# Questions at the interface of a nanobody and an LprI-like protein

The target is the lysozyme inhibitor LprI-like N-terminal domain-containing protein from Candidatus Rokubacteria bacterium.

Target sequence: MTFMWMVGFAMFPAVVSAADVCKDSKTTPDMNQCLSDQITLAEKELAKYLEESRRRVANDSRTLAEFEKAQKARVAFRDAHCGTIYQYWAQGSVRGAIAGSCFLRLTRRRTHDLLDADLTYVDTTPPILPEPKLSENDK

Starting nanobody, numbered sequentially along the chain: QVQLQESGGGLVQPGGSLRLSCAASGTDGPLLIAGWYRQAPGKERELVASIFFETIINYAESVEGRFTISRDNVKNTLYLQMNSLKPEDTAMYYCRDELFESWGQGTQVTVSS

Backbone model:
């Protein structure tokens, strides 16, 4: 069945991404500080979804081991991919911010993927945790 | 904006060890892209070791196997453990946060008899 019930879309406020929140920063130092703050928030959010995902499989040591292996692989991919972007922008005072934005995007994407895979009920019941929204810059 | 404070430099004999520390303040987040640089008199500043995010660590060829970079995310502190020190390691050592493009003030390491 390809039809998806859009339950709860009307109840959620528009989610503004970290990149959108920082777009009004006036200077490079302000942008970098804003980006650092958004990364910190995104890491805390991911930690909540990781904890819930672990709890759901805590009594299945084999599944938990595979979950942790997947987590390690996702971290390695994030670091390598964003490190490539850092090297690609080797000149210029903004390469750190560009790589940091990559890190933020992949961190928020990972939280979203955890919700889709591990935390969504198979019926129409709303998710226990709200689904994080990907911004245009996170796609 | 992040502020960086290096410590742990000093005078040491060849073959000795030092541990440099770089305490970050002005942010609650970890040092995601950070490294140690050094500059000897009359030479250009060069990268010694770097941490990119959580898993990627790079070393200059001249220090690989002797130096170890690490980070304590709770203390928000970057470290450089320097073993088997040589006179060629004598330099001012600087910590850098690549995201904020911030430098510390430097700490002097002198390897001499």
């Amino acid at each position: 069945m390809t039809f998806m019930w859009m339950v709860g879309f009307a109840m959620f406020p528009a989610v503004v991404s970290a990149a959108d929140v920082c777009k009004d920063s006036k200077t490079t130092p302000d942008m970098n500080q804003c980006l650092s703050d958004q990364i910190t928030l995104a890491e805390k959010e991911l930690a909540k979804y990781l904890e819930e995902s672990r709890r759901r499989v805590a009594n299945d040591s084999r599944t938990l081991a595979e979950f942790e292996k997947a987590q390690k692989a996702r971290v390695a991919f994030r670091d390598a991919h964003c490190g490539t972007i850092y090297q690609y922008w080797a000149q210029g005072s903004v390469r750190g911010a560009i790589a940091g934005s990559c890190f933020l995007r992949l961190t928020r994407r990972r939280t979203h993927d955890l919700l889709d895979a591990d935390l969504t009920y198979v019926d129409t019941t709303p998710p226990i945790l709200p689904e994080p929204k990907l911004s245009e810059n996170d796609k | 904006q992040v502020q960086l404070q290096e410590s742990g430099g000093g005078l040491v004999q060849p073959g000795g060890s030092l541990r440099l520390s770089c305490a970050a303040s002005g942010t609650d987040g970890p040092l995601l892209i950070a490294g140690w640089y050094r500059q000897a008199p009359g030479k250009e500043r060069e990268l010694v070791a770097s941490i990119f995010f959580e898993t990627i660590i790079n070393y200059a060829e001249s220090v690989e196997g002797r130096f170890t970079i690490s980070r304590d995310n709770v203390k928000n502190t970057l470290y450089l453990q320097m073993n088997s020190l040589k006179p060629e390691d004598t330099a001012m050592y600087y910590c850098r946060d690549e995201l904020f493009e911030s430098w510390g003030q430097g700490t002097q390491v002198t390897v001499s008899s």

All structures and binding effects described here are computed, not measured.

## The CDR loops and the helix around target Ser36

Problem: What is the verdict on the binder replacements T55S, I56L and L99D: a help, a hindrance, or neither?

Solution: A major predicted hindrance. Originally, binder Thr55 hydrogen-bonds to target Asp79, Ile56 rests against target Asp79 and Ala80, and Leu99 meets target Gly96. The mutant cannot be placed reliably, so contacts cannot identify the culprit. The starting nanobody remains the working design.

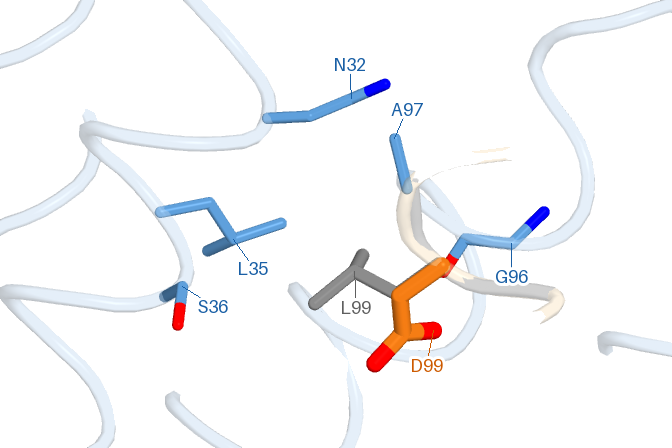
L99D laid onto the earlier pose, with the old side chain gray, the new one orange, and target Asn32, Leu35, Ser36 and Gly96 blue. Dashes in these pictures mark polar contacts in a single prediction; the text goes by what most predictions agree on, which may be fewer bonds.

Problem: Is the mutant with D28N, P30R and F100Y worth synthesizing for tighter binding?

Solution: Likely yes: predicted binding improves, and all three carry forward. Binder positions 28 and 30 previously lack steady contacts. Now Asn28 hydrogen-bonds to target Ser36 and Asp37, while Arg30 bonds to target Thr40 and forms a salt bridge with target Glu43. Binder Tyr100 adds a hydrogen bond to target Ser36. A less negative CDR1 may suit this acidic stretch, though credit belongs to the set.

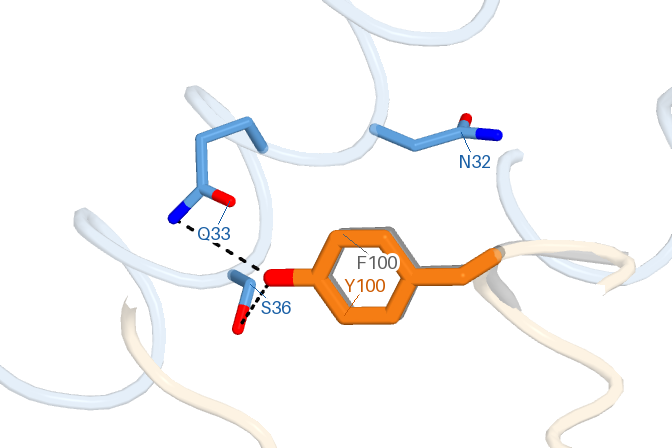
F100Y beside target Asn32, Gln33 and Ser36.

Problem: Does L99T represent an improvement in binding?

Solution: No, a severe predicted regression. Binder Leu99 lies against target Gly96 and makes a backbone hydrogen bond to target Asn32, whereas the mutant finds no dependable placement. Threonine is probably too short and polar for this spot.

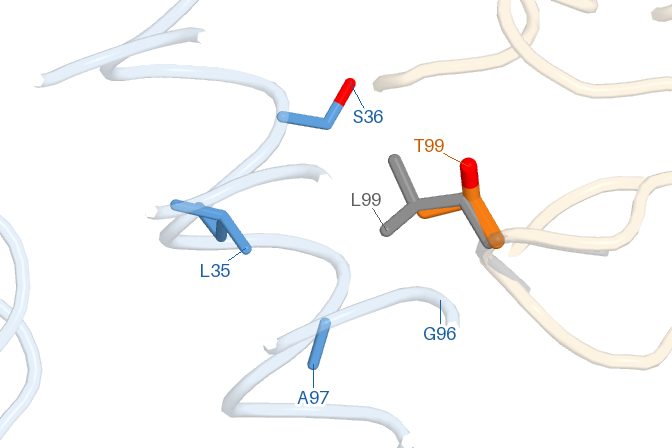
L99T laid onto the earlier pose, near target Leu35, Ser36, Gly96 and Ala97.

Problem: I'm worried Y100L might wreck binding. Should I be?

Solution: No, it is predicted to enhance binding and joins the working design. Binder Leu100 loses tyrosine's contacts with target Ser36 but still covers target Asn32 and Gln33, and binder Leu99 now reaches that serine. Removing the ring may let the loop settle more comfortably.

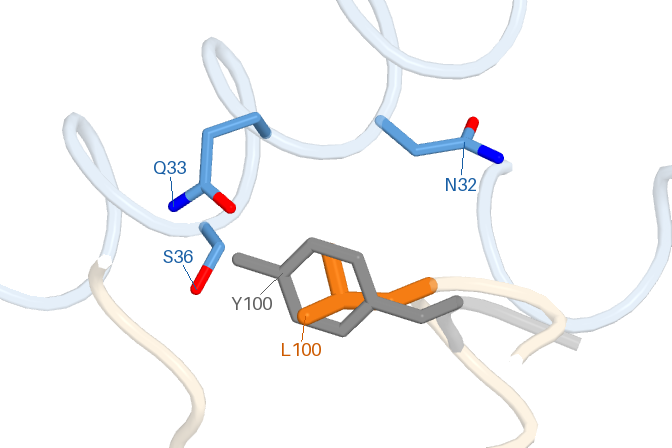
Y100L beside target Asn32, Gln33 and Ser36.

## Around target Asp79, Tyr86 and Phe103

Problem: Are F53Y, E54N and L100T together a help, a hindrance, or neither?

Solution: A large hindrance to modelled binding. Binder Tyr53 gains a hydrogen bond to target Glu43 but leaves target Ala99. Binder Asn54 and Thr100 only graze the surface, and positions 54 and 55 lose their backbone bonds to target Asp79. The new contacts apparently cannot offset these losses.

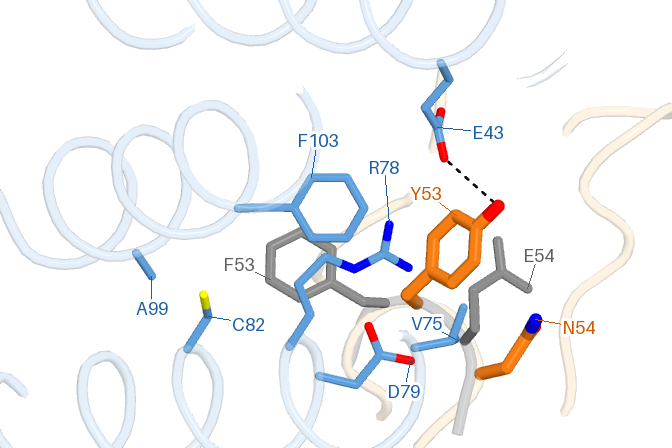
F53Y and E54N among target Glu43, Asp79, Ala99 and Phe103.

Problem: Is T55K worth making if my goal is tighter binding?

Solution: No, it is expected to bind far worse. Binder Thr55 holds target Asp79 through packing and both backbone and side-chain hydrogen bonds, while lysine hardly reaches it. A short, well-placed hydroxyl seems more valuable here than an opposite charge.

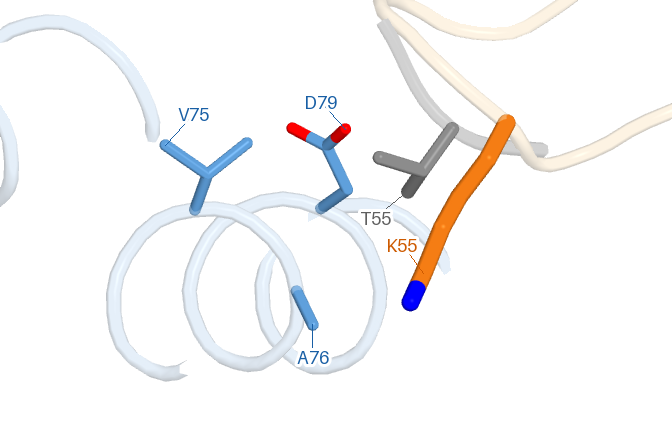
T55K near target Val75, Ala76 and Asp79.

Problem: Do F52L, F53M and L99I improve binding?

Solution: Yes, a predicted improvement, and all three enter the working design. Binder Leu52 keeps only target Tyr86 from phenylalanine's broad footprint, while Met53 takes up target Asp79 and Cys82 and retains Phe103. Binder Ile99 shifts from target Ser36 and Gly96 to Leu35 and Gly100, and binder Glu101 gains a hydrogen bond to target Asn32. The nonpolar side chains may fit better as a group, although CDR1 loses some hydrogen bonding.

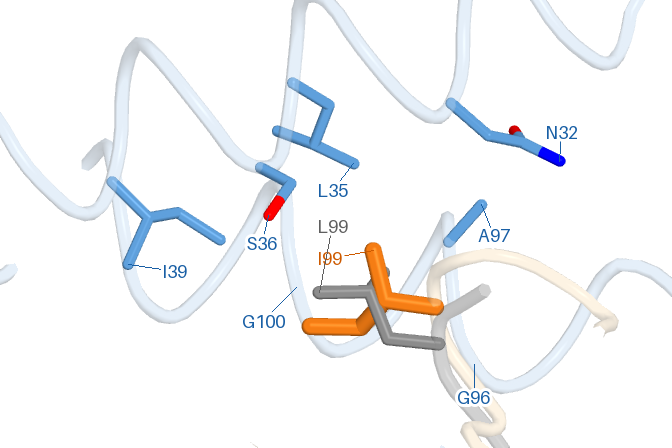
L99I among target Asn32, Leu35, Ser36, Gly96 and Gly100.

Problem: Should I worry that I33W might wreck binding?

Solution: Yes, binding is predicted to worsen sharply. Binder Trp33 keeps isoleucine's contacts with target Tyr86 and Ala99 and adds Phe103. However, binder Leu32, Ile99 and Glu101 lose target Ile39, Gly100 and Asn32, respectively. The bulky ring may wedge its neighbors away.

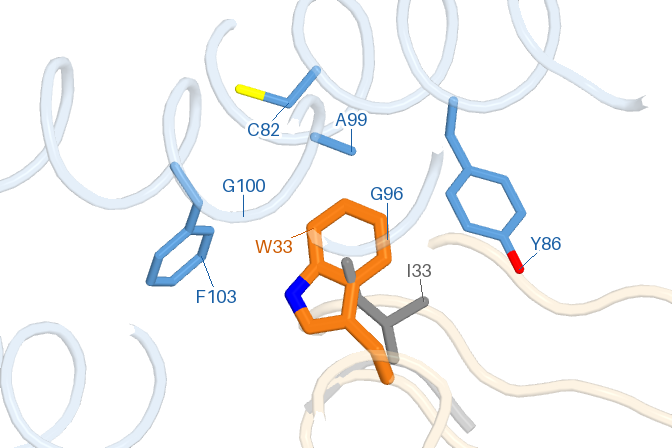
I33W among target Tyr86, Ala99, Gly100 and Phe103.

Problem: What is your verdict on G29T, E54P and I56K?

Solution: A serious predicted hindrance. Binder Pro54 loses glutamate's backbone hydrogen bond to target Asp79, plausibly because proline has no amide hydrogen. Binder positions 55 and 56 stop packing against that aspartate, and Thr29 lacks even glycine's faint contacts.

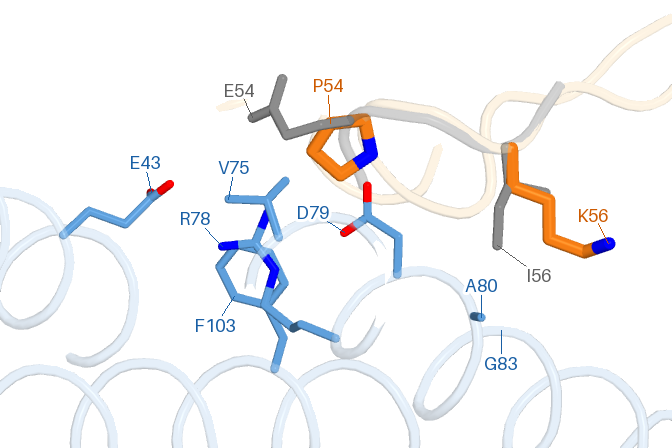
E54P and I56K near target Glu43, Arg78, Asp79 and Ala80.

Problem: Would a mutant with L32S, T55R and L100R be worth synthesizing?

Solution: No, its computed binding is much worse. Binder Ser32 gives up leucine's hydrophobic packing with target Ile39 and Phe103. Binder Arg55 touches target Asp79 without threonine's hydrogen bonds, and Arg100 moves from target Asn32 and Gln33 to Ser36. Any of these could contribute.

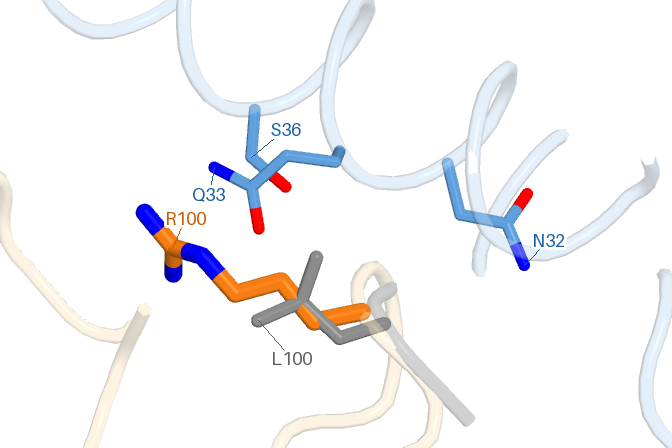
L100R beside target Asn32, Gln33 and Ser36.

## Around target Glu43 and Ala80

Problem: Is R30N an improvement?

Solution: No, predicted binding is about the same, so Arg30 stays. Its salt bridge to target Glu43 gives way to asparagine's hydrogen bonds with target Ser36 and Thr40, while binder Glu54 pairs with target Arg78. The polar gains and losses appear to balance.

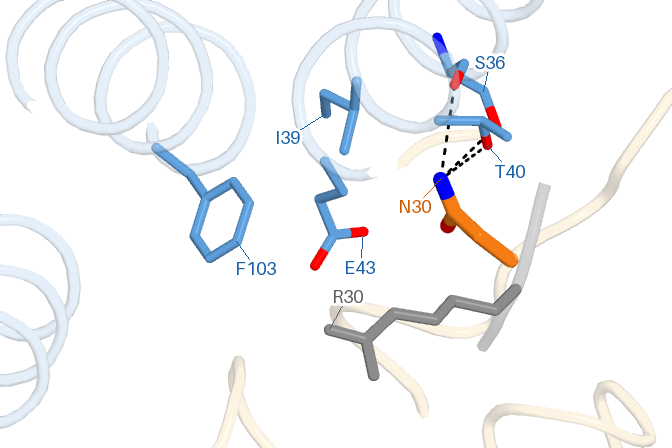
R30N near target Ser36, Thr40 and Glu43.

Problem: I'm concerned I56R could spoil binding. Should I be?

Solution: No, it seems to leave modelled binding alone. Like isoleucine, binder Arg56 leans on target Asp79, and it also reaches target Ala80. No salt bridge appears, which may explain why the charge adds little. Ile56 is retained.

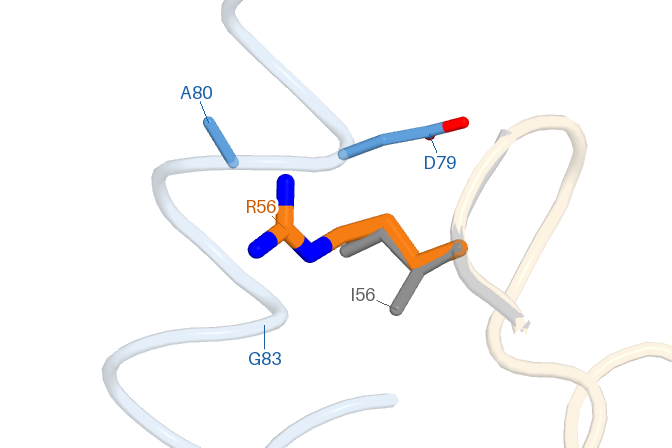
I56R beside target Asp79, Ala80 and Gly83.

Problem: Do E54N, I56E and E101I help, hinder, or do neither?

Solution: They greatly hinder predicted binding. Binder positions 54 and 55 lose their backbone bonds to target Asp79, and Ile101 lacks glutamate's hydrogen bond to target Asn32. Binder Glu56 also sits against target Asp79, where the like charges may repel.

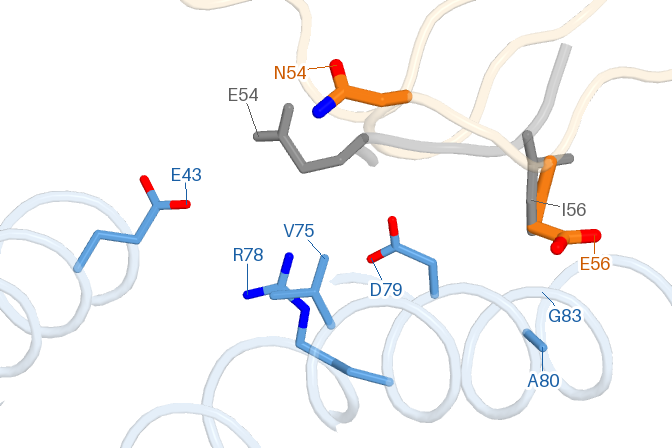
I56E and E54N near target Glu43, Arg78, Asp79 and Ala80.

Problem: For tighter binding, is it worth making N28I, L52N and M53F together?

Solution: Probably not, since predicted binding looks unchanged. Binder Asn52 nearly lets go of target Tyr86, but Phe53 extends methionine's footprint to target Gly83 and Ala99. Binder Ile28 replaces faint contacts with packing against target Asp37 and Leu41. These effects may cancel, and none of the replacements is kept.

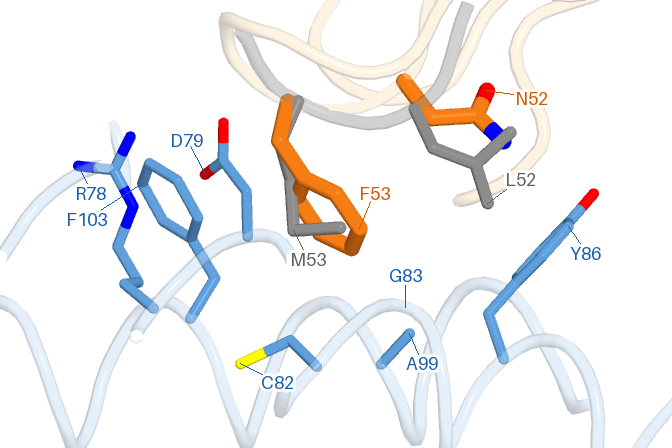
M53F and L52N among target Asp79, Cys82, Gly83, Tyr86, Ala99 and Phe103.

Problem: Does combining T27H, N28Q and E54H improve binding?

Solution: No, computed binding is neither better nor worse, and the working design stands. Binder His54 turns a like-charge encounter with target Glu43 into a hydrogen bond and keeps the backbone bond to target Asp79. Binder positions 27 and 28 have little contact before or after. The contacts do not explain the lack of gain.

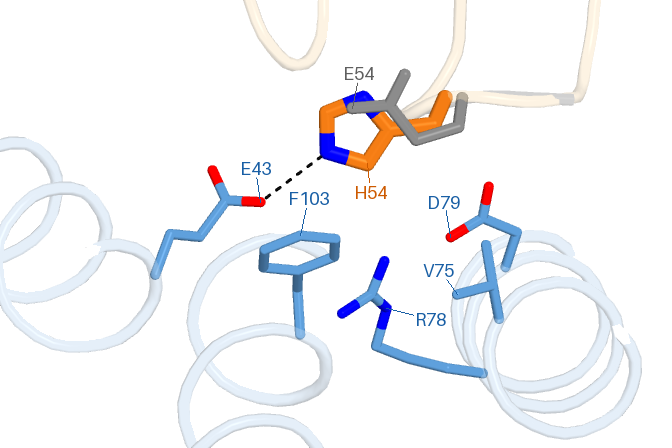
E54H among target Glu43, Asp79 and Phe103.

## Across target Gln33, Ser36 and Ile39

Problem: Should I fear that G29S, E98I and L100T will damage binding?

Solution: No, little change is predicted, and they are not adopted. Binder Ser29 hydrogen-bonds to target Ser36, Asp37 and Thr40, along a helix that glycine only brushes, and Ile98 settles against target Tyr86. Perhaps offsetting this, binder Thr100 loses target Asn32 and binder Ile99 loses target Gly100.

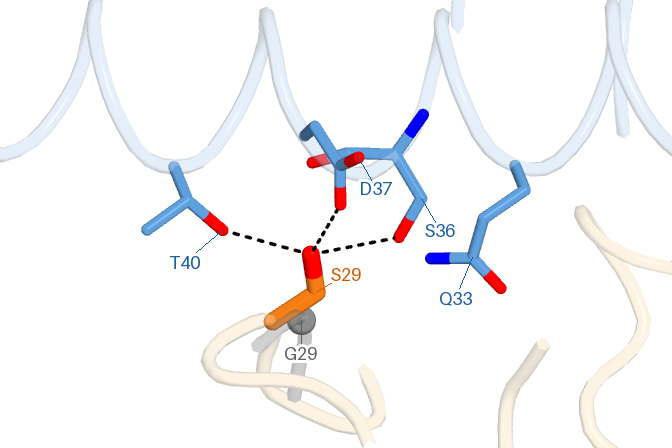
G29S beside target Gln33, Ser36, Asp37 and Thr40.

Problem: How do you judge L32S, L52I and E54L: help, hindrance, or neither?

Solution: A strong hindrance in the prediction. Binder Ile52 adds target Gly83 and Leu54 meets target Val75, but Ser32 abandons target Ile39 and Phe103, and binder Met53 slips off target Asp79 and Cys82. Both mutants containing L32S fare badly, suggesting that leucine matters, though neither isolates it.

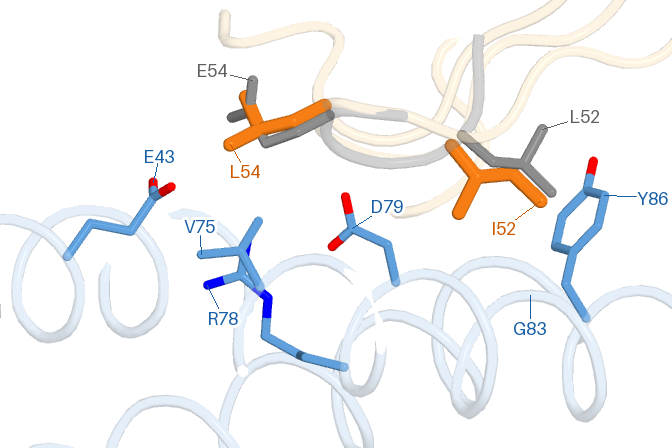
E54L and L52I near target Val75, Asp79, Gly83 and Tyr86.

Problem: Is the mutant with I56S, I99F and L100F worth synthesizing?

Solution: No, it is predicted to bind far worse. Binder Phe99 trades target Leu35 and Gly100 for Asn32, Ser36 and Gly96, while binder Phe100 keeps leucine's partners and Ser56 only skims target Asp79. Binder Leu32, Ile33 and Met53 all lose some packing, so the added rings may displace the central contacts.

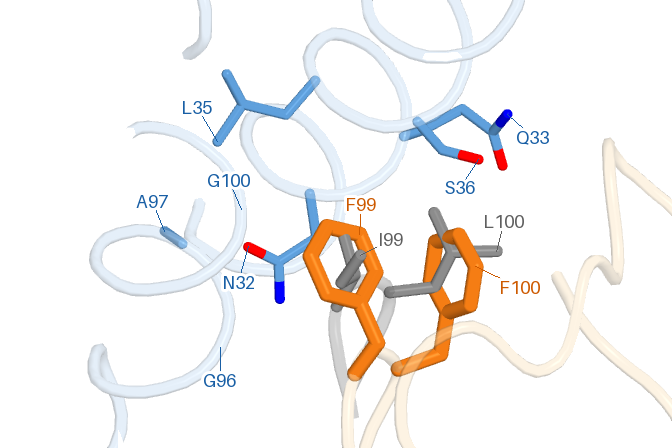
I99F and L100F among target Asn32, Gln33, Leu35, Ser36, Gly96 and Gly100.

## The whole interface

The best design carries D28N, P30R, F52L, F53M, L99I and F100L. It has a confidently modelled interface and is predicted to bind far better than the start.

Final sequence: QVQLQESGGGLVQPGGSLRLSCAASGTNGRLLIAGWYRQAPGKERELVASILMETIINYAESVEGRFTISRDNVKNTLYLQMNSLKPEDTAMYYCRDEILESWGQGTQVTVSS

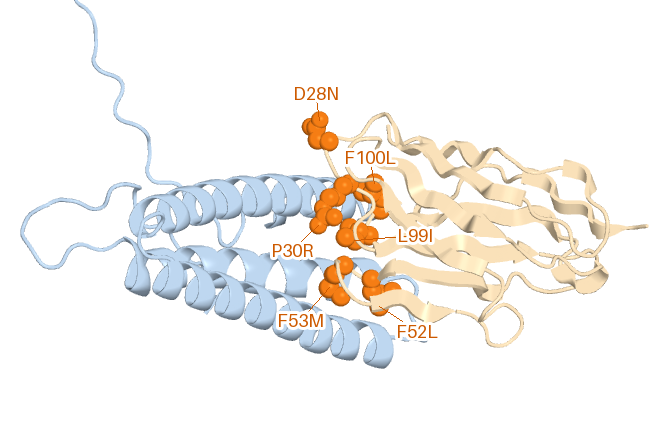
The final complex, with the target pale blue, the binder pale orange, and side chains that differ from the start as orange spheres.

The predictions favor moderately sized hydrophobic side chains on the binder: Leu32 against target Ile39 and Phe103, Ile33 and Leu52 against target Tyr86, Met53 against target Cys82 and Phe103, and Ile99 against target Leu35 and Gly100. At binder position 100, leucine is preferred to tyrosine over target Asn32 and Gln33.

They also favor holding target Asp79 with binder Thr55 and the backbone at position 54. Binder positions 30 and 56 allow some variety, accepting asparagine and arginine, respectively. The clearest things to avoid are lysine at 55, threonine at 99 and tryptophan at 33, with less direct evidence against serine at 32 and aspartate or phenylalanine at 99.